Biochemist: How does a binder cover exposed hydrophobic side chains while satisfying the acidic and basic groups beside them? That is the problem at this site on a DUF6916 domain-containing protein from the Rhizobium/Agrobacterium group.

The target is: MIGLILDAAKFTPYIGDDFTLTAQETVINAVLAKVVEYPASTAPGAARTAFSLFLCVQHNAFPDIQSGDYAIEHRSLDKIGLAYIERILSPQPDVIRLEVAFN

The starting nanobody is: QVQLQESGGGLVQPGSSLRLSCAASGFHFQFSWMHWVRQAPGKGPEWVSIIEGIEGETNYATSVKGRFSISRDNPSKTLYLQMNSLRPEDSAVYYCARGVPIRPGSLTDFDLKYRGQGTQVTVSS

Predicted starting complex, target first:
Amino acid sequence: MIGLILDAAKFTPYIGDDFTLTAQETVINAVLAKVVEYPASTAPGAARTAFSLFLCVQHNAFPDIQSGDYAIEHRSLDKIGLAYIERILSPQPDVIRLEVAFN
Amino acid sequence: QVQLQESGGGLVQPGSSLRLSCAASGFHFQFSWMHWVRQAPGKGPEWVSIIEGIEGETNYATSVKGRFSISRDNPSKTLYLQMNSLRPEDSAVYYCARGVPIRPGSLTDFDLKYRGQGTQVTVSS
């Protein structure tokens, strides 16, 4: 079993699924919309290709989401752990778009 | 529960156009990767087209590229396939499907998780 390293391929089966983001007293339900790898941005000697998860939230559910550190959970994955989540520009005004980078 | 229901098939002459629809429910349609596949009698399934969930990138099988166009309407949770310049070899049952890429960002390799009951398209003189 090599489930010790979470790479991009571990997440692709769960595109379209709900993920739970937790920061202290805040619990956010977000949908994994996209997984993107960045081979050109991967550090020499890295254990995995650098990648990002793109998560989406309906604006009216959590309009004040802030960038910061969140614990990320999904019912079918091992605990993903704490990661920095950035709120990024969204081309759809009713959707909040979040990016989680893994280097 | 995921539900997919195709419609819009029929009997048409070569060179005709048809527009297929697929009504979806029970999942986050607007963020899901959606596909059309088809199956002619006595043959295995053939992948036709994909549309990506959030940014709407598309890809097509070589046999239909330039003639078919996939689209979606997220508010109505409806997937479409516009089929132009229909040929007898396009005759098949057409299914919409929900799937995921096998590799991140791939528009060529998919694991198709769910499909509907299908709609028959027959192109004949």
């Amino acid at each position: 079993m090599i489930g010790l390293i979470l790479d991009a391929a571990k997440f692709t089966p769960y595109i379209g699924d709900d993920f739970t983001l937790t920061a202290q007293e805040t619990v956010i339900n977000a949908v994994l919309a996209k997984v993107v790898e960045y081979p050109a941005s991967t550090a020499p000697g890295a254990a995995r290709t650098a990648f990002s998860l793109f998560l989406c939230v309906q604006h009216n559910a959590f309009p004040d989401i802030q960038s910061g550190d969140y614990a990320i959970e999904h019912r079918s994955l091992d605990k993903i752990g704490l990661a920095y989540i950035e709120r990024i520009l969204s081309p759809q005004p009713d959707v909040i778009r979040l990016e989680v980078a893994f280097n | 529960q995921v539900q997919l229901q195709e419609s819009g098939g029929g009997l048409v002459q070569p060179g005709s156009s048809l527009r297929l629809s697929c009504a979806a429910s029970g999942f986050h349609f607007q963020f899901s990767w959606m596909h059309w596949v088809r199956q002619a009698p006595g043959k295995g399934p053939e992948w036709v087209s994909i549309i990506e969930g959030i940014e709407g990138e598309t890809n097509y099988a070589t046999s239909v590229k330039g003639r078919f166009s996939i689209s979606r309407d997220n508010p109505s949770k409806t997937l479409y396939l516009q089929m132009n310049s229909l040929r007898p070899e396009d005759s098949a049952v057409y299914y919409c499907a929900r799937g995921v890429p096998i590799r991140p960002g791939s528009l060529t390799d998919f694991d198709l998780k769910y499909r509907g009951q299908g709609t028959q398209v027959t192109v004949s003189s």

Structural biologist: All structures and binding outcomes here are computed predictions, not measurements. Numbering runs sequentially along each chain, without an antibody scheme, and edits always refer to the binder.

Biochemist: V100 in CDR3 rests on target P13. Is V100→M predicted to improve on the start?

Structural biologist: No, it is a step backward. No reliable pose emerges; perhaps methionine is too long for this spot.

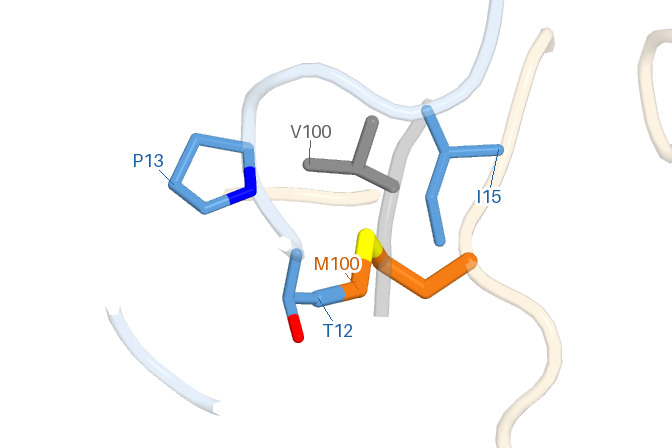
V100→M near target T12, P13 and I15, with the old side chain gray, the new one orange and target residues blue. These views use one predicted model apiece and draw its polar contacts as dashes; the text goes by what most predictions agree on, which may be fewer bonds.

Biochemist: V100 meets target P13, while G105 grazes target V35. Could V100→T/G105→I cost some grip?

Structural biologist: Yes, the predicted grip loosens. The pose is uncertain, and either threonine's polarity or isoleucine's bulk could be responsible.

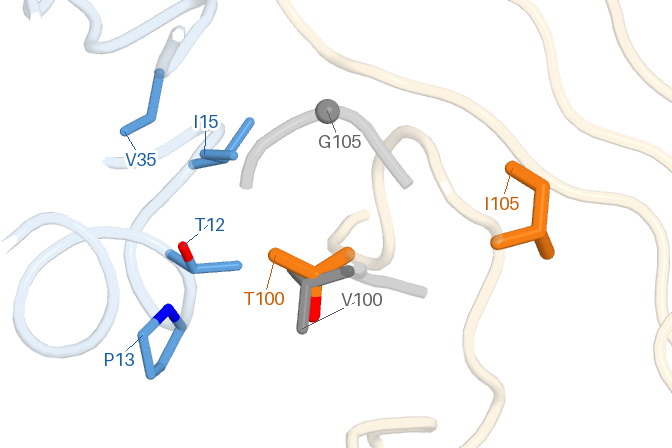
V100→T/G105→I with target T12, P13, I15 and V35.

Biochemist: S32 in CDR1 just brushes target G16. True or false: S32→H binds less well than the start.

Structural biologist: True, as modelled. With no dependable pose, crowding by the ring is only a guess.

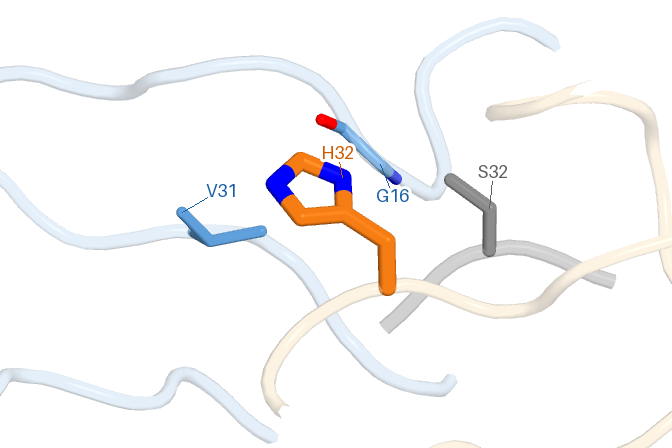
S32→H beside target G16 and V31.

Biochemist: I54 in CDR2 lies against target A33 and R97. Is I54→L an improvement?

Structural biologist: Yes, a predicted improvement, and it carries forward. Leucine keeps both contacts and adds target K34 and F54. Branching farther from the backbone probably fits this patch better.

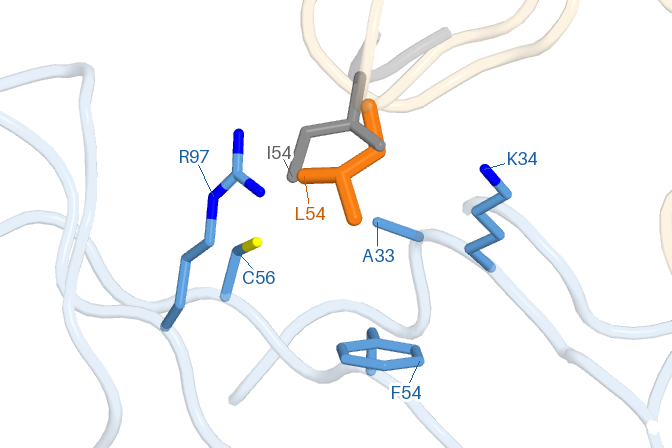
I54→L among target A33, K34, F54, C56 and R97.

Biochemist: W33 in CDR1 touches target I15 and hydrogen-bonds to the backbone of target A33; E55 in CDR2 pairs with target R97. Could W33→Y/E55→D weaken the hold?

Structural biologist: No, the computed hold tightens, and both edits stay. Tyrosine keeps the I15 contact, aspartate forms salt bridges with target K34 and R97, and binder L54 gains a backbone hydrogen bond with target Q92. Binder E52 loses its bridge to K34. The shorter acid may sit better between the two bases, though neither edit is tested alone.

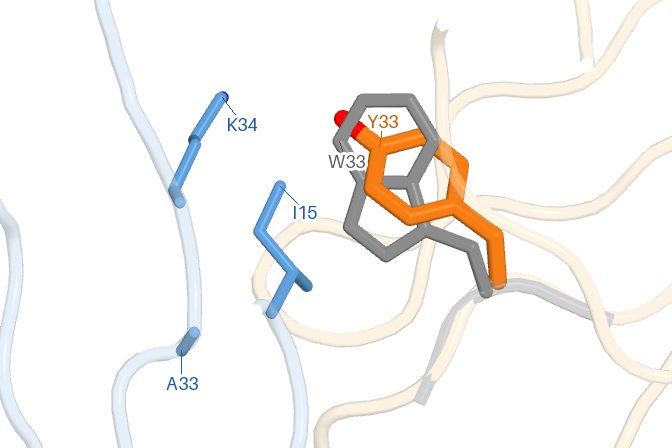
W33→Y with target I15, A33 and K34.

Biochemist: F31 in CDR1 covers target V31, A33, C56 and V95. True or false: F31→K binds less well than the best design so far.

Structural biologist: True, predicted binding is far weaker. There is no convincing pose, plausibly because a charge replaces a ring on a hydrophobic patch.

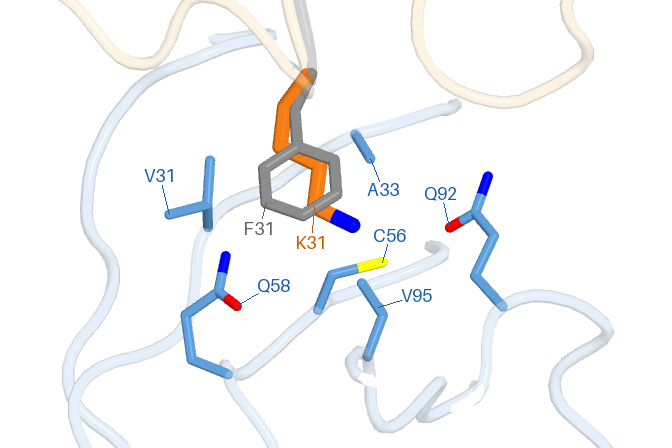
F31→K, laid onto the earlier design's pose, near target V31, A33, C56 and V95.

Biochemist: L54 contacts target A33, K34, R97 and Q92. Does L54→F improve matters?

Structural biologist: No, the prediction is roughly equal, so leucine stays. The ring adds target F54 and C56, the backbone hydrogen bond moves from Q92 to R97, and binder E52 regains its salt bridge. There seems to be room for a ring, but little reward.

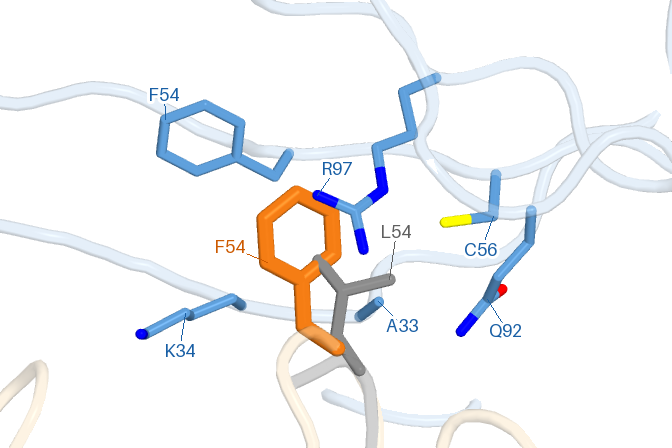
L54→F among target A33, K34, F54, C56, Q92 and R97.

Biochemist: H28 in CDR1 hydrogen-bonds to target D18 and touches target V31; binder F31 covers the hydrophobic patch. Could H28→R/F31→L cost grip?

Structural biologist: Yes, the modelled grip loosens greatly. No trustworthy pose remains. Either ring may supply a shape that its replacement cannot.

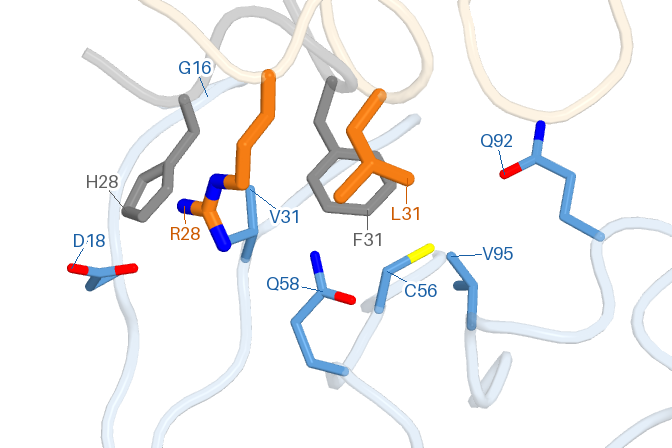
H28→R/F31→L with target D18, V31, C56 and V95.

Biochemist: Y33 touches target I15, and L54 lies against target A33, K34 and R97. True or false: Y33→V/L54→D weakens binding.

Structural biologist: True, by a wide predicted margin. The pose is unresolved. Valine may fall short of I15, or aspartate may sacrifice nonpolar packing despite the positive charges nearby.

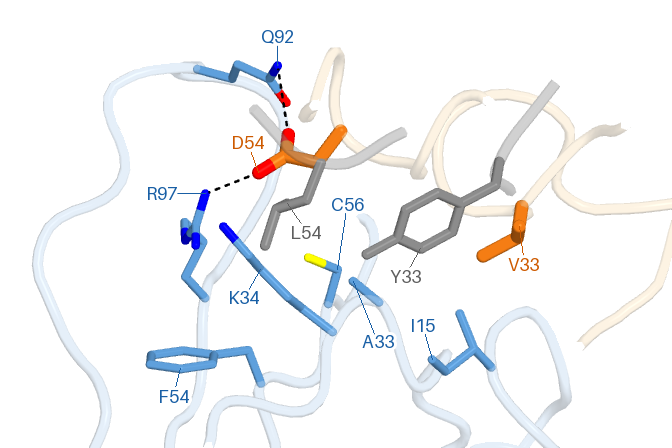
Y33→V/L54→D with target I15, A33, K34 and R97.

Biochemist: From those same residues and contacts, is Y33→W/L54→Y an improvement?

Structural biologist: No, it computes as about equal and is not kept. Tryptophan restores the hydrogen bond to target A33, and tyrosine reaches target F54 and C56, but binder F31 loses touch with A33. Gains and losses may cancel.

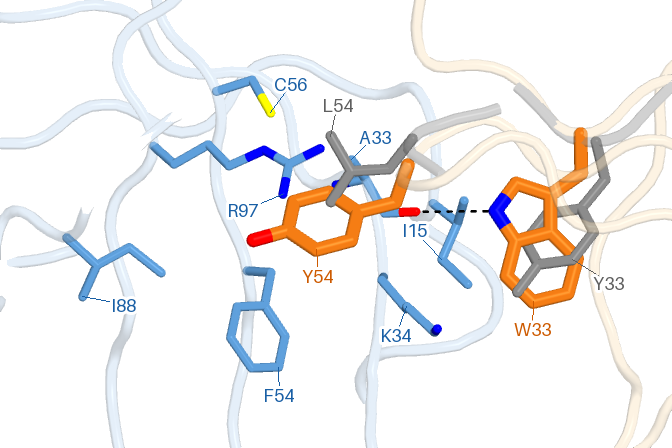
Y33→W/L54→Y with target I15, A33, F54, C56 and R97.

Biochemist: F110 and D111 in CDR3 make no lasting target contact. Could F110→Y/D111→K loosen the grip?

Structural biologist: No, the expected grip stays as before, and the edits are left out. Neither new residue engages the target, which may explain why even a charge reversal is tolerated.

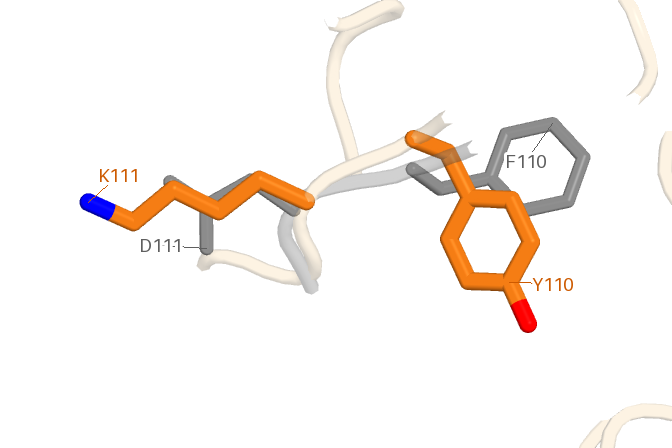
F110→Y/D111→K, with no target residue close enough to draw.

Biochemist: D55 bridges target K34 and R97, while P104 in CDR3 nestles against target A8, T12, V35 and E37. True or false: D55→E/P104→I binds less well.

Structural biologist: True, far less well in the prediction. Glutamate bridges only R97. Isoleucine keeps proline's partners, but binder R98 and G105 lose hydrogen bonds to the target backbone at I15 and V35. Acid length, loop shape or both may matter.

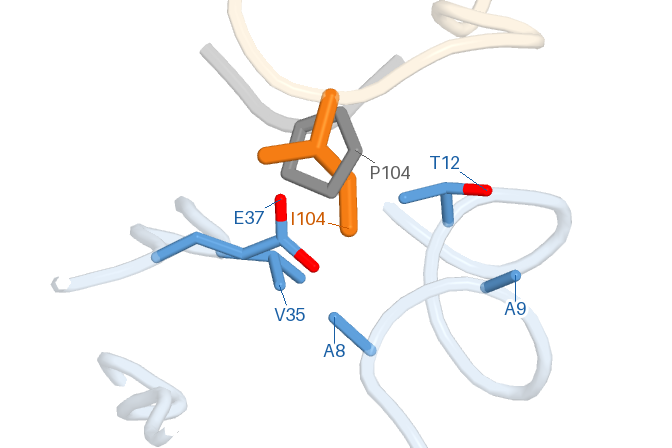
P104→I among target A8, A9, T12, V35 and E37.

Biochemist: P101 in CDR3 leans on target I15. Is P101→E an improvement?

Structural biologist: No, a large predicted step backward. Glutamate finds no stable partner, binder P104 leaves target A8 and T12, and binder R98 loses its hydrogen bond to I15. Proline probably braces the loop.

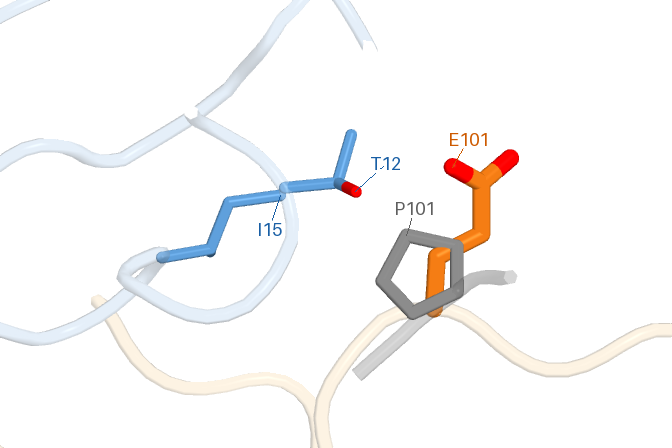
P101→E beside target T12 and I15.

Biochemist: L112 in CDR3 has no consistent target contact. Could L112→I cost grip?

Structural biologist: No, the predicted grip tightens, making this the best design so far. Isoleucine has no steady partner either, so the contacts do not explain the gain.

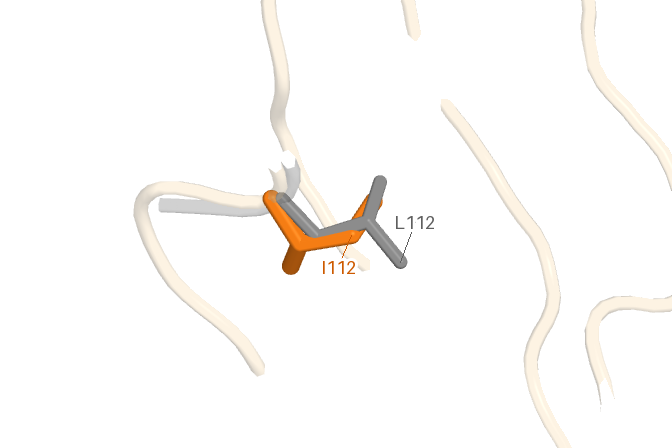
L112→I, with no target residue near enough to show.

Biochemist: E52 in CDR2 now rests against target K34. True or false: E52→L weakens binding.

Structural biologist: True, modelled binding falls sharply. Leucine loses that contact, suggesting that an acid suits the lysine's neighbourhood even without a persistent salt bridge.

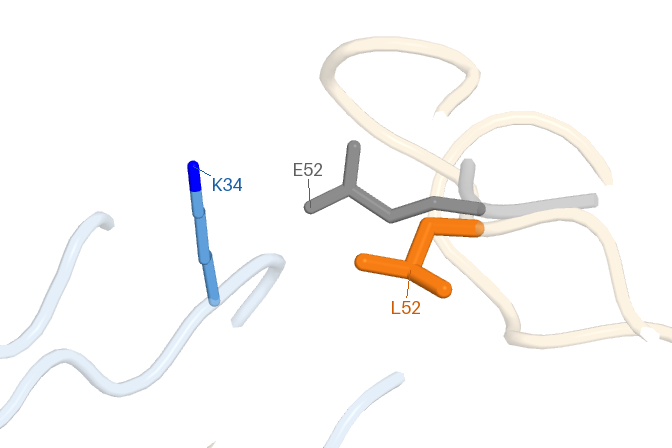
E52→L beside target K34.

Biochemist: L54 meets target A33, K34, C56, Q92 and R97, and V100 touches target P13. Is L54→Y/V100→G an improvement?

Structural biologist: No, it is predicted to be much worse. Tyrosine adds target F54, but glycine loses P13, and binder E52, P101 and P104 each lose a contact. A slacker CDR3 is plausible, although the edits are not separated.

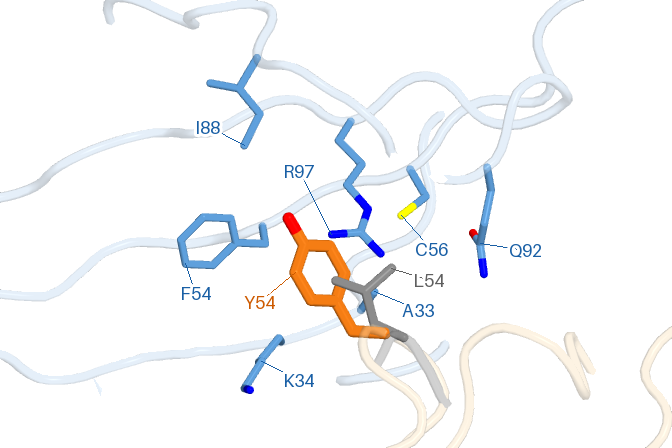
L54→Y among target A33, K34, F54, C56 and R97.

Biochemist: H28 contacts target D18 and V31, and L54 has those same partners as before around target A33. Could H28→I/L54→Y loosen the hold?

Structural biologist: Yes, the computed hold loosens greatly, and no credible pose emerges. Tyrosine is tolerated alongside Y33→W, so I suspect the loss of histidine's hydrogen bond, without proof.

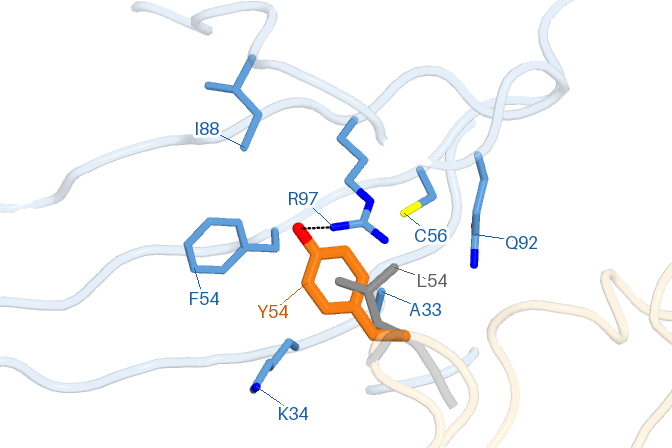
L54→Y with target A33, K34, I88, Q92 and R97.

Biochemist: P104 sits against target A8, T12, V35 and E37, and G105 skims V35. True or false: P104→Y/G105→A binds less well.

Structural biologist: True, expected binding is much weaker. Tyrosine touches T12 and hydrogen-bonds to E37 but loses the other two, and alanine makes no lasting contact. Binder V100 and P101 also lose contacts, so added bulk at either position may displace the loop.

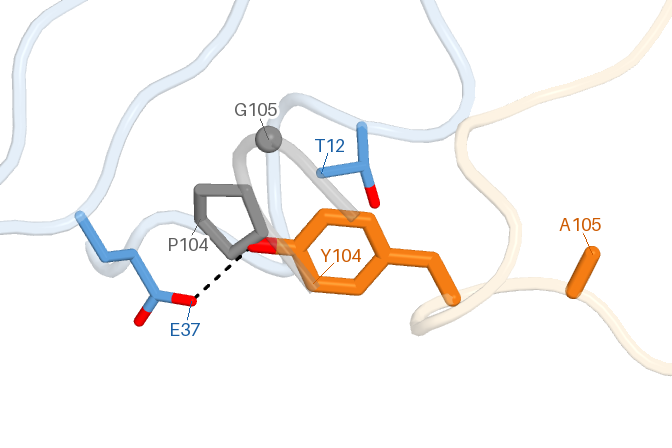
P104→Y/G105→A near target T12 and E37, with the old binder laid onto the new pose.

Biochemist: Which design is best overall?

Structural biologist: The one carrying W33→Y/I54→L/E55→D/L112→I. Its predicted binding is far better than the start's, with moderate confidence in the interface.

Its sequence is: QVQLQESGGGLVQPGSSLRLSCAASGFHFQFSYMHWVRQAPGKGPEWVSIIEGLDGETNYATSVKGRFSISRDNPSKTLYLQMNSLRPEDSAVYYCARGVPIRPGSLTDFDIKYRGQGTQVTVSS

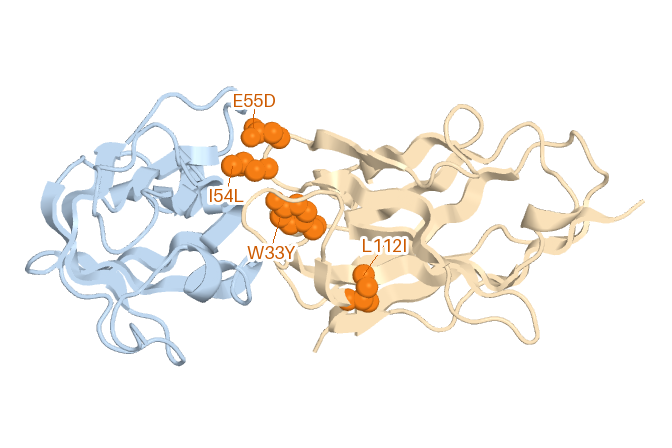
The whole final complex, with the target pale blue, the binder pale orange and side chains that differ from the start as orange spheres.

Biochemist: What does this target want from a binder?

Structural biologist: In CDR1, the predictions favor phenylalanine at 31 over target V31, A33, C56 and V95, histidine at 28 beside target D18, and an aromatic at 33 against target I15. In CDR2, they favor leucine at 54, where phenylalanine does about as well, flanked by acids: E52 by target K34, and D55 between target K34 and R97.

In CDR3, they favor compact V100, P101, P104 and G105 along the target's surface from A8 to I15 and around V35. Binder R98 pairs with target D17, though no edit tests it, and binder I112 is preferred for unclear reasons.

They disfavor lysine at binder position 31, glutamate at 101, leucine at 52 and extra bulk around 100 to 105. The preferences at 28, 33, 55, 104 and 105 are less certain, because they rest on paired edits.